The target, a WGR domain-containing protein from Methylocaldum (possibly a single domain of it): MTDEFGDSVPVRLRWEKESRYYEIHLQQDLWGDWVLTRIWGRRGSPMGQITRVPCRSYRDAAALLASVCSQRKRRGYEPVPL

The starting binder, a 126-residue nanobody: QVQLQESGGGLVQAGGSLRLSCAASGSINIEGSNGWYRQAPGKEREFVAGIRTDGSTKYADSVKGRFTISRDNAKNTVYLQMNSLKPEDTAVYYCAVQALVRSKGGKGSYTPETYWGQGTQVTVSS

A model of the two together, with the target as the first chain:
């Protein structure tokens, strides 16, 4: 049975709380593997922190993305448009 | 402005070796995904090799065991070591770099961008 979450769609999301931001990308790299990239820091600072997590499948990446979204909400971050 | 400069191409006999270099200039950091592609006359550009920030690599089946991709972050340079070259490896080789660019038109969000070099010719004679 095909997974209902089988649609592979790039994602870019951002949250902010006070002067802090947290941005996440789910995108394919140069050879097609899905990579979850996390970017966070304070607005006005020259450079934030960046980590990249290659994922074995879109499903694994989407699950990780959903976990991050829940964590941002629990910590009082508000979603903002990109 | 990002510029990528490939070098190290040339003419080599079958069975020989070449080492390609891709140097990034400006403020670009090559810590995202980096890769090499090639295009032979009359063919589509094809993936050859890639390397990520964590050092993981991927190779096209046609080059596995013969080509090795590597990166020197201090020199902001990506390399492709090509051994046991065959005439079928003849192509223009392009490097590509994925980088994050901070958007100027919004809230300072980040946008992934892909940059390509101009290419370097590799010719393998029998």
């Amino acid at each position: 049975m095909t997974d209902e979450f089988g649609d592979s769609v790039p994602v870019r999301l951002r949250w902010e709380k006070e002067s802090r931001y947290y941005e996440i990308h789910l995108q394919q790299d140069l050879w097609g593997d899905w990579v979850l990239t996390r970017i966070w820091g304070r607005r006005g600072s020259p450079m934030g922190q960046i980590t990249r997590v290659p994922c074995r499948s879109y499903r694994d990446a989407a699950a990780l993305l959903a976990s991050v979204c829940s964590q941002r909400k629990r910590r009082g971050y508000e979603p903002v448009p990109l | 402005q990002v510029q990528l400069q490939e070098s190290g191409g040339g003419l080599v006999q079958a069975g020989g070796s070449l080492r390609l270099s891709c140097a990034a200039s400006g403020s670009i950091n090559i810590e995202g995904s980096n890769g090499w592609y090639r295009q032979a006359p009359g063919k589509e550009r094809e993936f050859v090799a890639g390397i990520r920030t964590d050092g993981s690599t991927k190779y096209a089946d046609s080059v596995k065991g013969r080509f090795t991709i590597s990166r020197d972050n201090a020199k902001n340079t990506v390399y492709l070591q090509m051994n046991s070259l065959k005439p079928e490896d003849t192509a223009v080789y392009y490097c590509a770099v994925q980088a994050l660019v901070r958007s100027k038109g919004g809230k300072g969000s980040y946008t992934p961008e892909t940059y390509w070099g101009q290419g370097t010719q590799v010719t393998v004679s029998s």

The site lay across the target's strands and adjoining loops. At one end, target L30 and W31 met the nanobody's framework and all three CDRs, while binder R52 paired with target D29 and D33. Further along, CDR3 covered target I39 and I50 and reached the more polar R12, E23 and H25. Residues are numbered sequentially along each chain, not by an antibody scheme. All structures and binding effects were computed rather than measured, and may be mistaken. Each mutant was compared with its parent, the best design up to that point.

The first mutant combined N34L, K58R and P112A. In the parent, N34 grazed target L30 and W31, K58 lay against W31, and P112 rested on target R12, H25 and Q27. Predicted binding was essentially unchanged, and the parent was kept. R58 stayed on target W31 and added a salt bridge to D33, L34 remained peripheral, and A112 only brushed target Q27. A gain at position 58 may have offset the packing lost at 112.

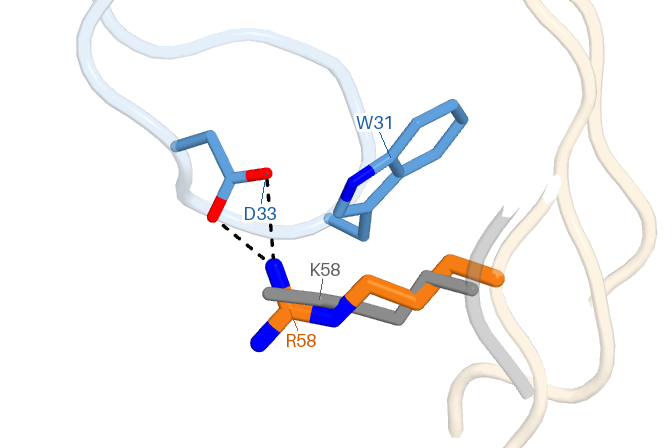
K58R beside target W31 and D33, with the old side chain in gray, the new one in orange and target residues in blue. In every panel, a dashed line is a polar contact in that particular model; the text follows the consensus of the predictions, so the two can differ.

The second mutant carried L100N and S109D. L100 had packed against target I39 and I50, whereas S109 lay at the fringe of target R14, E23 and L82. The pair was expected to reduce affinity sharply, and no reliable pose emerged. Asparagine is close to leucine in size, but its amide is a poor partner for two isoleucines. An aspartate near target E23 may have added to the cost.

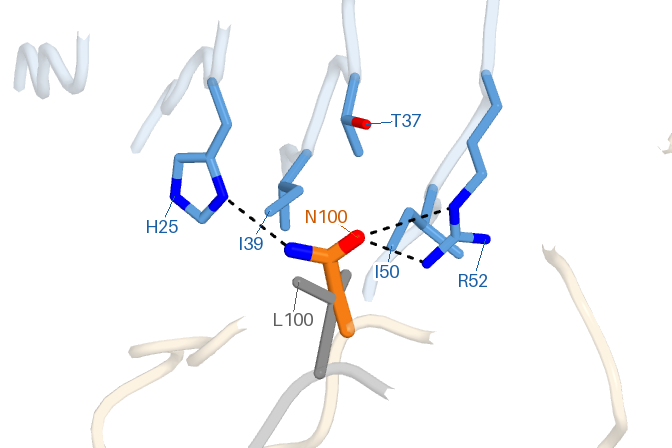
L100N with target H25, T37, I39, I50 and R52.

R52V and Q98E came next. Binder R52 had formed salt bridges with target D29 and D33 and leaned on W31 and P54. Q98 had hydrogen-bonded to the backbone of target Q28 and touched D29 and L30. This mutant was far inferior by the score and could not be placed with confidence. Removing a positive charge and adding a negative one, both near target D29, probably turned attraction into repulsion.

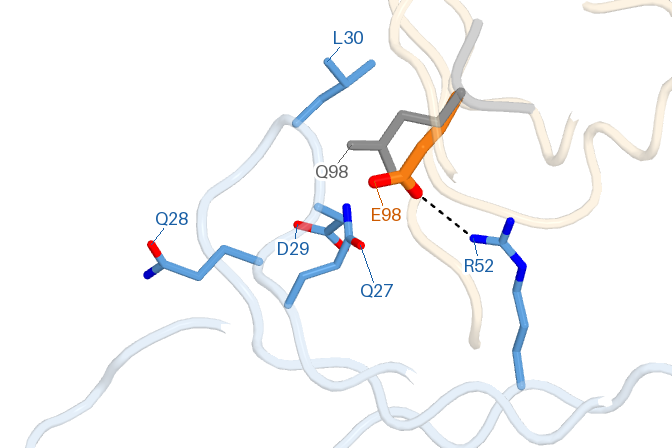
Q98E among target Q27, Q28, D29, L30 and R52.

The fourth mutant paired R52Y, again replacing the partner of target D29 and D33, with K107P, at a lysine that skimmed target R14, E16 and P81. Predicted binding was greatly reduced, and the pose was uncertain. Tyrosine can pack against tryptophan but cannot balance two carboxylates, so the loss of charge was a likely cause. Proline may also have constrained CDR3 unfavorably.

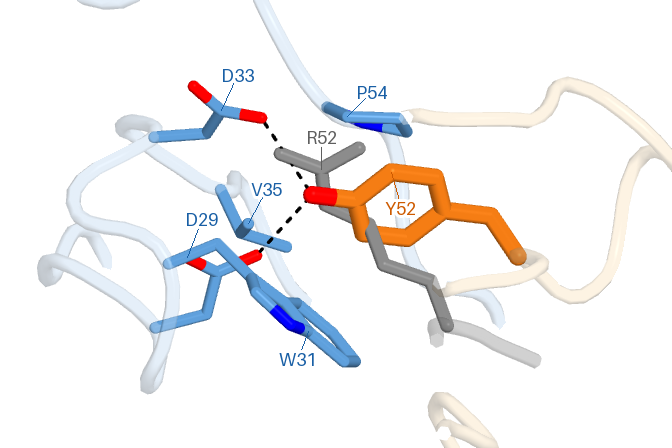
R52Y with target D29, W31, D33, V35 and P54.

In the fifth mutant, S33N altered a small residue set against target L30 and W31, and P112Y replaced the proline on target R12, H25 and Q27. A large loss of affinity was predicted, with no dependable model of the complex. Both mutations enlarged side chains already in contact with the target, so crowding at either position was plausible.

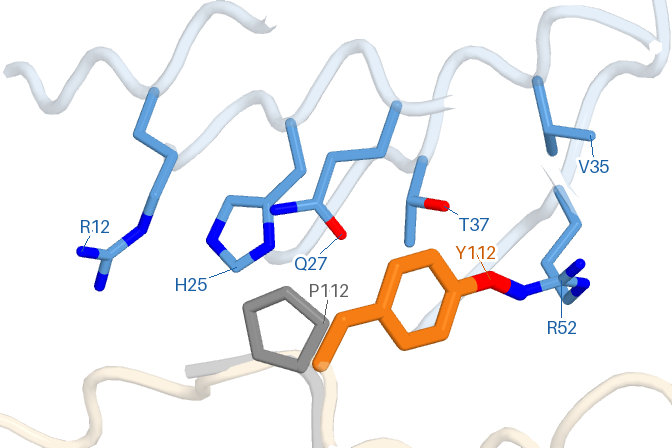
P112Y with target R12, H25, Q27, V35, T37 and R52.

The sixth mutant comprised R52K, D54P and G108D. Binder R52 had bridged target D29 and D33, D54 had made no lasting contact, and G108 had just reached target R14. It was about level with the parent by the score and was not adopted. K52 preserved the salt bridges and the packing on target W31, though not on P54. Binder P54 had no stable partner, while D108 packed on target Y21 and hydrogen-bonded to R14 through its own backbone and to the backbone of target G44. Set beside the valine and tyrosine mutants, this suggested that positive charge mattered more at position 52 than arginine's particular shape.

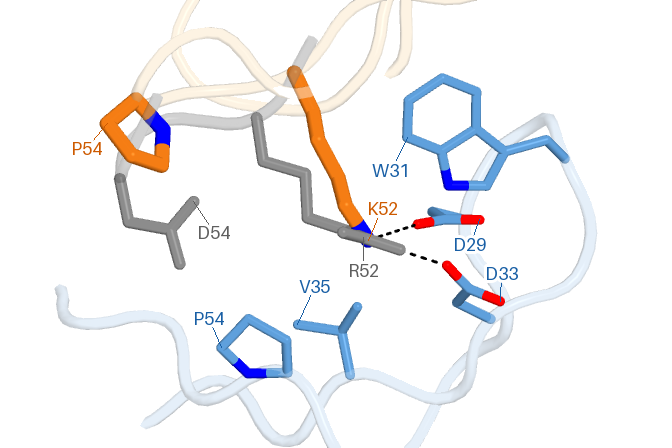
R52K and D54P with target D29, W31, D33, V35 and P54.

S33D, G35S and D54Y made up the seventh mutant. S33 had sat against target L30 and W31, G35 had lightly touched L30, and D54 had been free of steady contacts. Predicted binding was reduced, and no trustworthy pose was found. A carboxylate at position 33 would have faced a hydrophobic pair flanked by target D29, an unpromising environment, although the other mutations could have contributed.

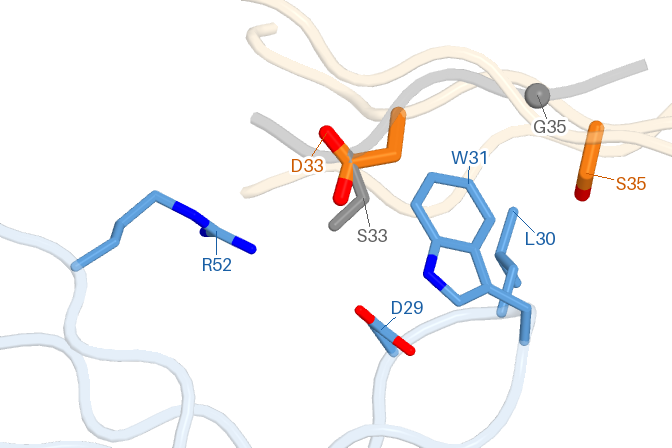
S33D and G35S near target D29, L30, W31 and R52.

The eighth mutant joined R52F to Q98E, changing the arginine that held target D29 and D33 and the glutamine bonded to the backbone of target Q28. It was much inferior by the score, and its placement was unresolved. Phenylalanine, like valine and tyrosine, offered the aspartates no countercharge. Because Q98E appeared only alongside the loss of binder R52, its own cost remained unknown.

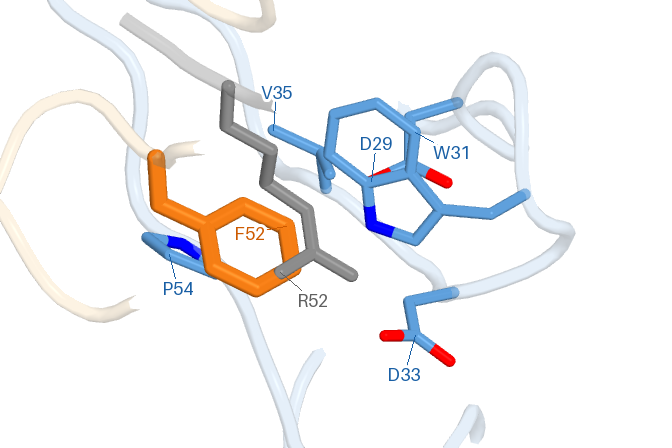
R52F with target D29, W31, D33, V35 and P54.

The ninth mutant contained L100E, at the leucine on target I39 and I50, and T111W, at a threonine hydrogen-bonded to target R12. These were expected to reduce affinity severely, and they gave no convincing pose. Burying glutamate against isoleucines would mean stripping water from a charge with little in return. Tryptophan may also have been too large for position 111.

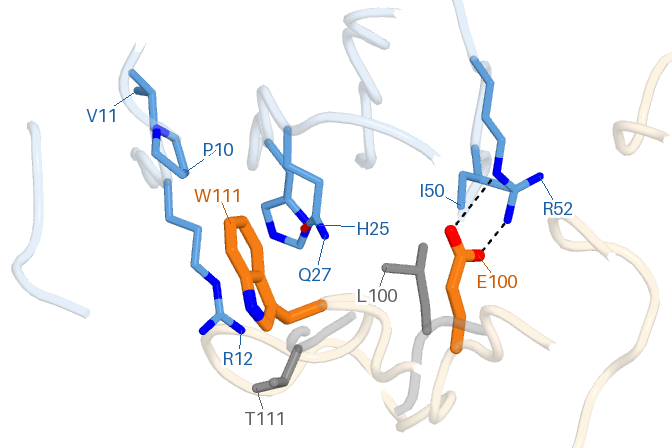
L100E and T111W with target P10, V11, R12, H25, Q27, I50 and R52.

T53I and R102L formed the tenth mutant. T53 had made only glancing contact with target R52, and R102 had hydrogen-bonded to the backbone of target S45. The result was inferior by the score. Neither new side chain found a steady partner, and binder S33 and L100 lost their packing on target L30 and I39, respectively. Leucine cannot replace arginine's hydrogen bond, and the more distant losses suggested a shift in the nanobody's seating.

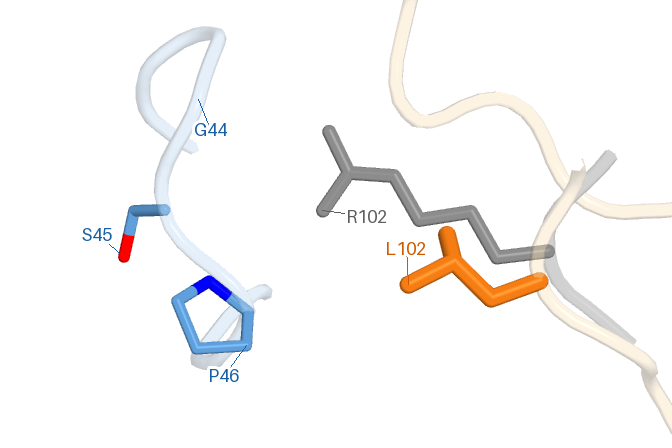
R102L near target G44, S45 and P46.

The eleventh mutant made three changes in CDR3: S103D, G106H and P112I. Neither S103 nor G106 had engaged the target consistently, while P112 had lain on target R12, H25 and Q27. Predicted binding was improved, and this mutant became the parent. D103 formed a salt bridge with target R12. H106 hydrogen-bonded to the backbone of target P81 and packed on L82, and I112 covered target H25, Q27 and T37. Elsewhere, binder Q98 gained a hydrogen bond to target R52, and the backbone of G108 gained one to target R14. Recruiting two idle positions probably helped, as may an aliphatic side chain intermediate in size between alanine and tyrosine at 112, but the contributions could not be separated.

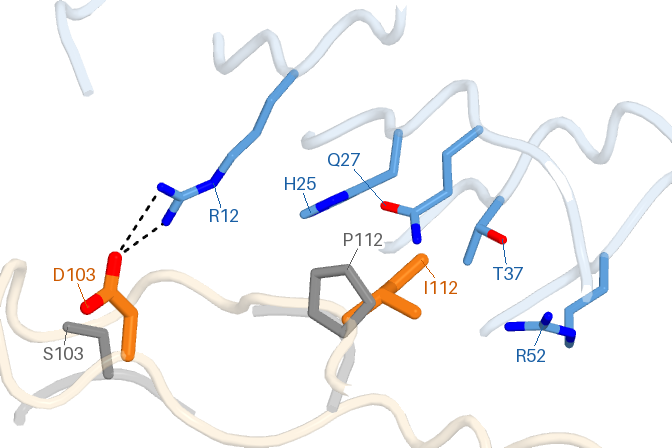
P112I and S103D with target R12, H25, Q27, T37 and R52.

The twelfth mutant introduced G35S and K58L. In the new parent, G35 lay at the edge of target L30, and K58 both packed on target W31 and formed a salt bridge with D33. Predicted binding fell steeply. L58 kept the tryptophan contact but not the salt bridge. S35 pressed on target L30 and W31, while binder A96 lost its contact with L30. Serine may have intruded on the space for that leucine, consistent with the earlier G35S mutant, and the lost charge contrasted with the tolerated K58R.

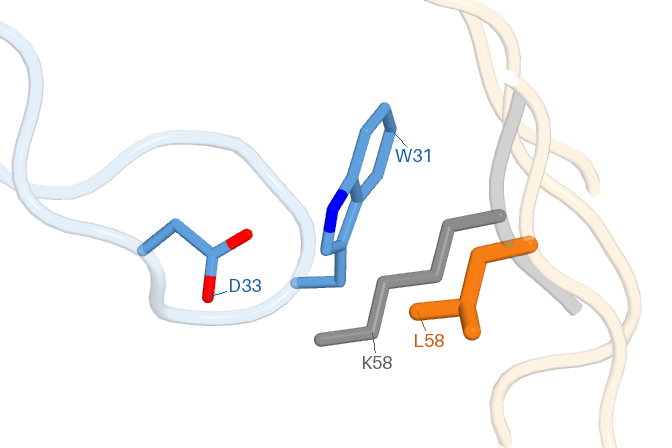
K58L beside target W31 and D33.

E31F and S33A followed. E31, originally paired with target R52, rested on target I50 in this parent, and S33 touched target W31. The mutations were expected to reduce affinity. Yet A33 still met the tryptophan, and F31 packed on target T37, I50 and R52, with a backbone hydrogen bond to that arginine. The contacts did not explain the decline.

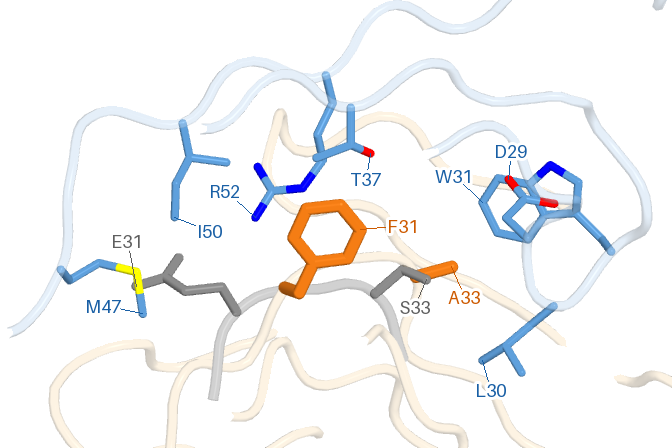
E31F and S33A with target D29, L30, W31, T37, M47, I50 and R52.

The fourteenth mutant combined G32F and T111L. G32 had only skirted target R52, and T111 by now made just marginal contact with target R12 and H25. The mutant was superior by the score and took over as parent. F32 packed on target I50 and R52, and L111 on target R12. Arginine offers a hydrocarbon stem and a flat guanidinium group, both of which can accept nonpolar packing, so either mutation may have helped by covering underused surface.

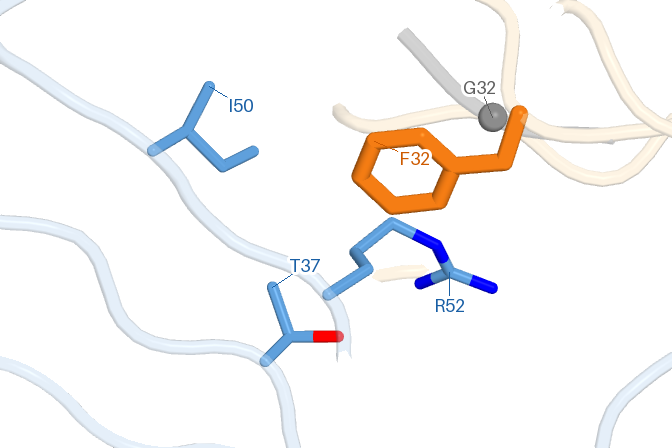
G32F with target T37, I50 and R52.

N34D and Y110I were then made together. N34 was peripheral to target L30 and W31. Y110 had packed on target Y21, E23, I39 and M47 and shared hydrogen bonds involving backbone atoms with R12, E23 and H25. Predicted binding was reduced. D34 stayed peripheral, and I110 retained only the bond to target R12 and the packing on E23 and I39. Although I112 gained a backbone hydrogen bond with target Q27, binder D103, H106 and G108 lost their links to target R12, L82 and R14. The tyrosine probably helped to seat the whole loop, though a cost from the new charge at 34 was not excluded.

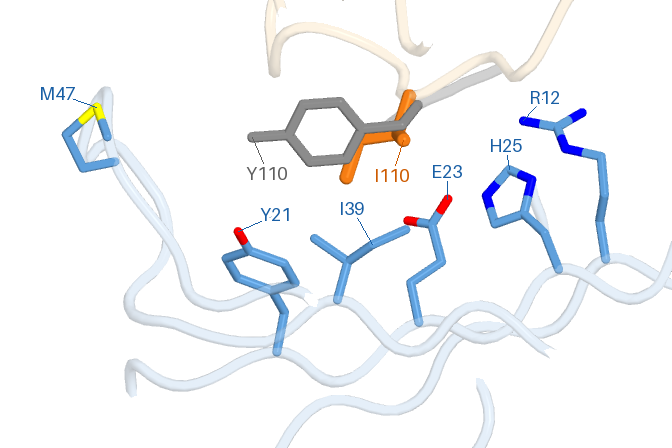
Y110I with target R12, Y21, E23, H25, I39 and M47.

The sixteenth mutant bore F32Y, R102Y and S109T. F32 had covered target I50 and R52, R102 now only brushed target M47, and S109 hydrogen-bonded to target R12 and packed on R14. It proved far inferior by the score. Y32 kept target R52 but left I50, and Y102 scarcely reached target G44. T109 preserved serine's contacts and added target E23 and L82, while neighboring G108 lost its backbone bond to target R14. The hydroxyl at 32 and the branch at 109 may each have disturbed a close fit, but these modest changes only partly accounted for so large a drop.

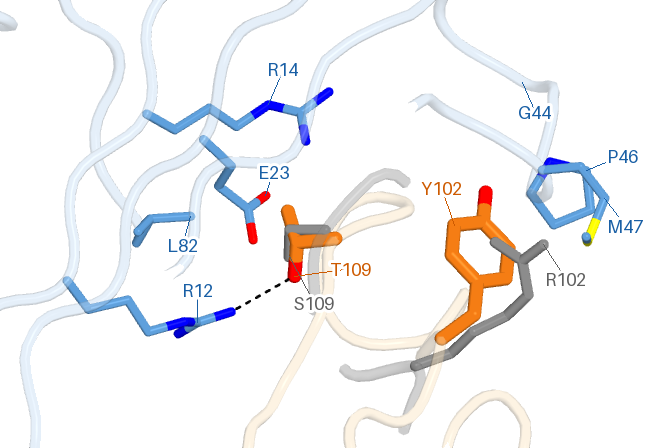
S109T and R102Y with target R12, R14, E23, G44, P46, M47 and L82.

I30L, L100G and L111M made up the seventeenth mutant. I30 had packed on target M47, L100 on target I39 and M47, and L111 on target R12. Affinity was expected to be greatly reduced. Binder L30 moved to target I50, G100 had no stable contact, and M111 only grazed target R12. Residues 102, 106 and 107 of CDR3 found new hydrogen bonds involving backbone atoms, but binder S33, H106 and G108 lost their contacts with target W31, L82 and R14. As with asparagine and glutamate at position 100, the loss of leucine's hydrophobic cover was a likely cause.

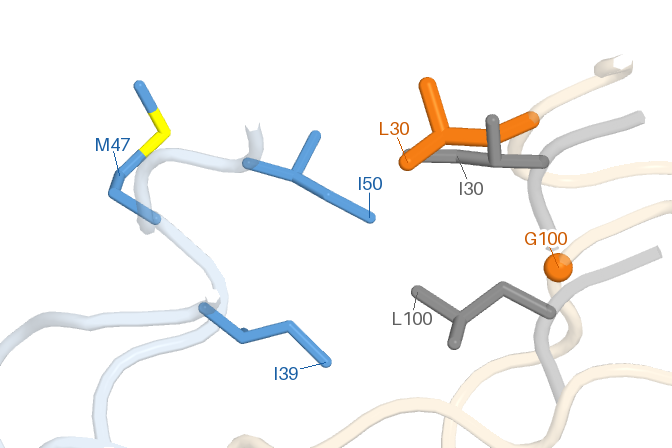
L100G and I30L with target I39, M47 and I50.

The eighteenth mutant paired Q98W with S109E. Q98 had packed on target L30 and hydrogen-bonded to target R52 and the backbone of Q28, while S109 had engaged target R12 and R14. Predicted binding was strongly reduced. W98 spread over target Q27, D29, L30 and V35 without either hydrogen bond, and E109 touched only target L82. Binder I112 and T114 gained contacts with target Q27 and L30, but F32, D103 and H106 lost theirs with target I50, R12 and L82. The larger side chains apparently displaced a well-fitted polar network, for which the added packing was poor compensation.

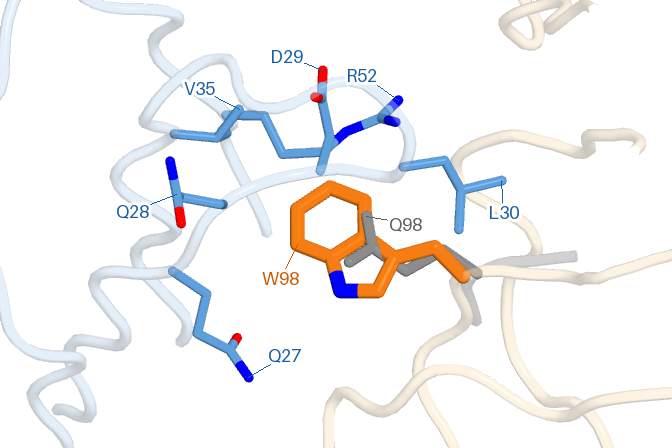
Q98W with target Q27, Q28, D29, L30, V35 and R52.

The best design overall was the fourteenth mutant, carrying G32F, S103D, G106H, T111L and P112I. It was far superior to the starting nanobody by the score, and its interface was predicted with confidence.

Its sequence: QVQLQESGGGLVQAGGSLRLSCAASGSINIEFSNGWYRQAPGKEREFVAGIRTDGSTKYADSVKGRFTISRDNAKNTVYLQMNSLKPEDTAVYYCAVQALVRDKGHKGSYLIETYWGQGTQVTVSS

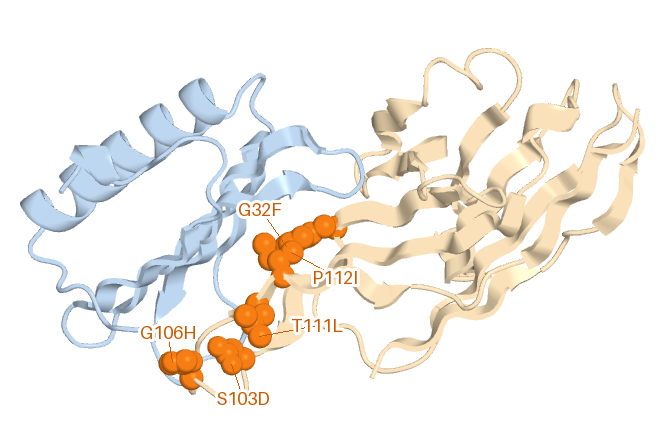
The final complex, with the target in pale blue, the binder in pale orange and the side chains that differ from the start as orange spheres.

The predictions favored a binder that enclosed target L30 and W31 while answering the nearby D29 and D33 with positive charge. That meant arginine or lysine at binder positions 52 and 58, small S33 and G35, and the support of Y37, F47 and A96, with Q98 bonding to the backbone of target Q28. On the strands, they favored hydrophobic L100 over target I39, F32 on target I50 and R52, and aromatic Y110 spanning target Y21, E23, I39 and M47. Around target R12, the preferred set was acidic D103, compact S109 and aliphatic L111, with I112 on target H25, Q27 and T37 and H106 reaching target L82.

Since every mutant carried several mutations, these preferences remained inferences. The combinations predicted to fare poorly included those that removed the charge at 52 or 58, put a polar residue or glycine at 100, replaced Y110 or R102, enlarged 33, 35 or 109, or placed a bulky aromatic residue at 98, 111 or 112. Additional packing was favored chiefly where it left the existing salt bridges and hydrogen bonds in place.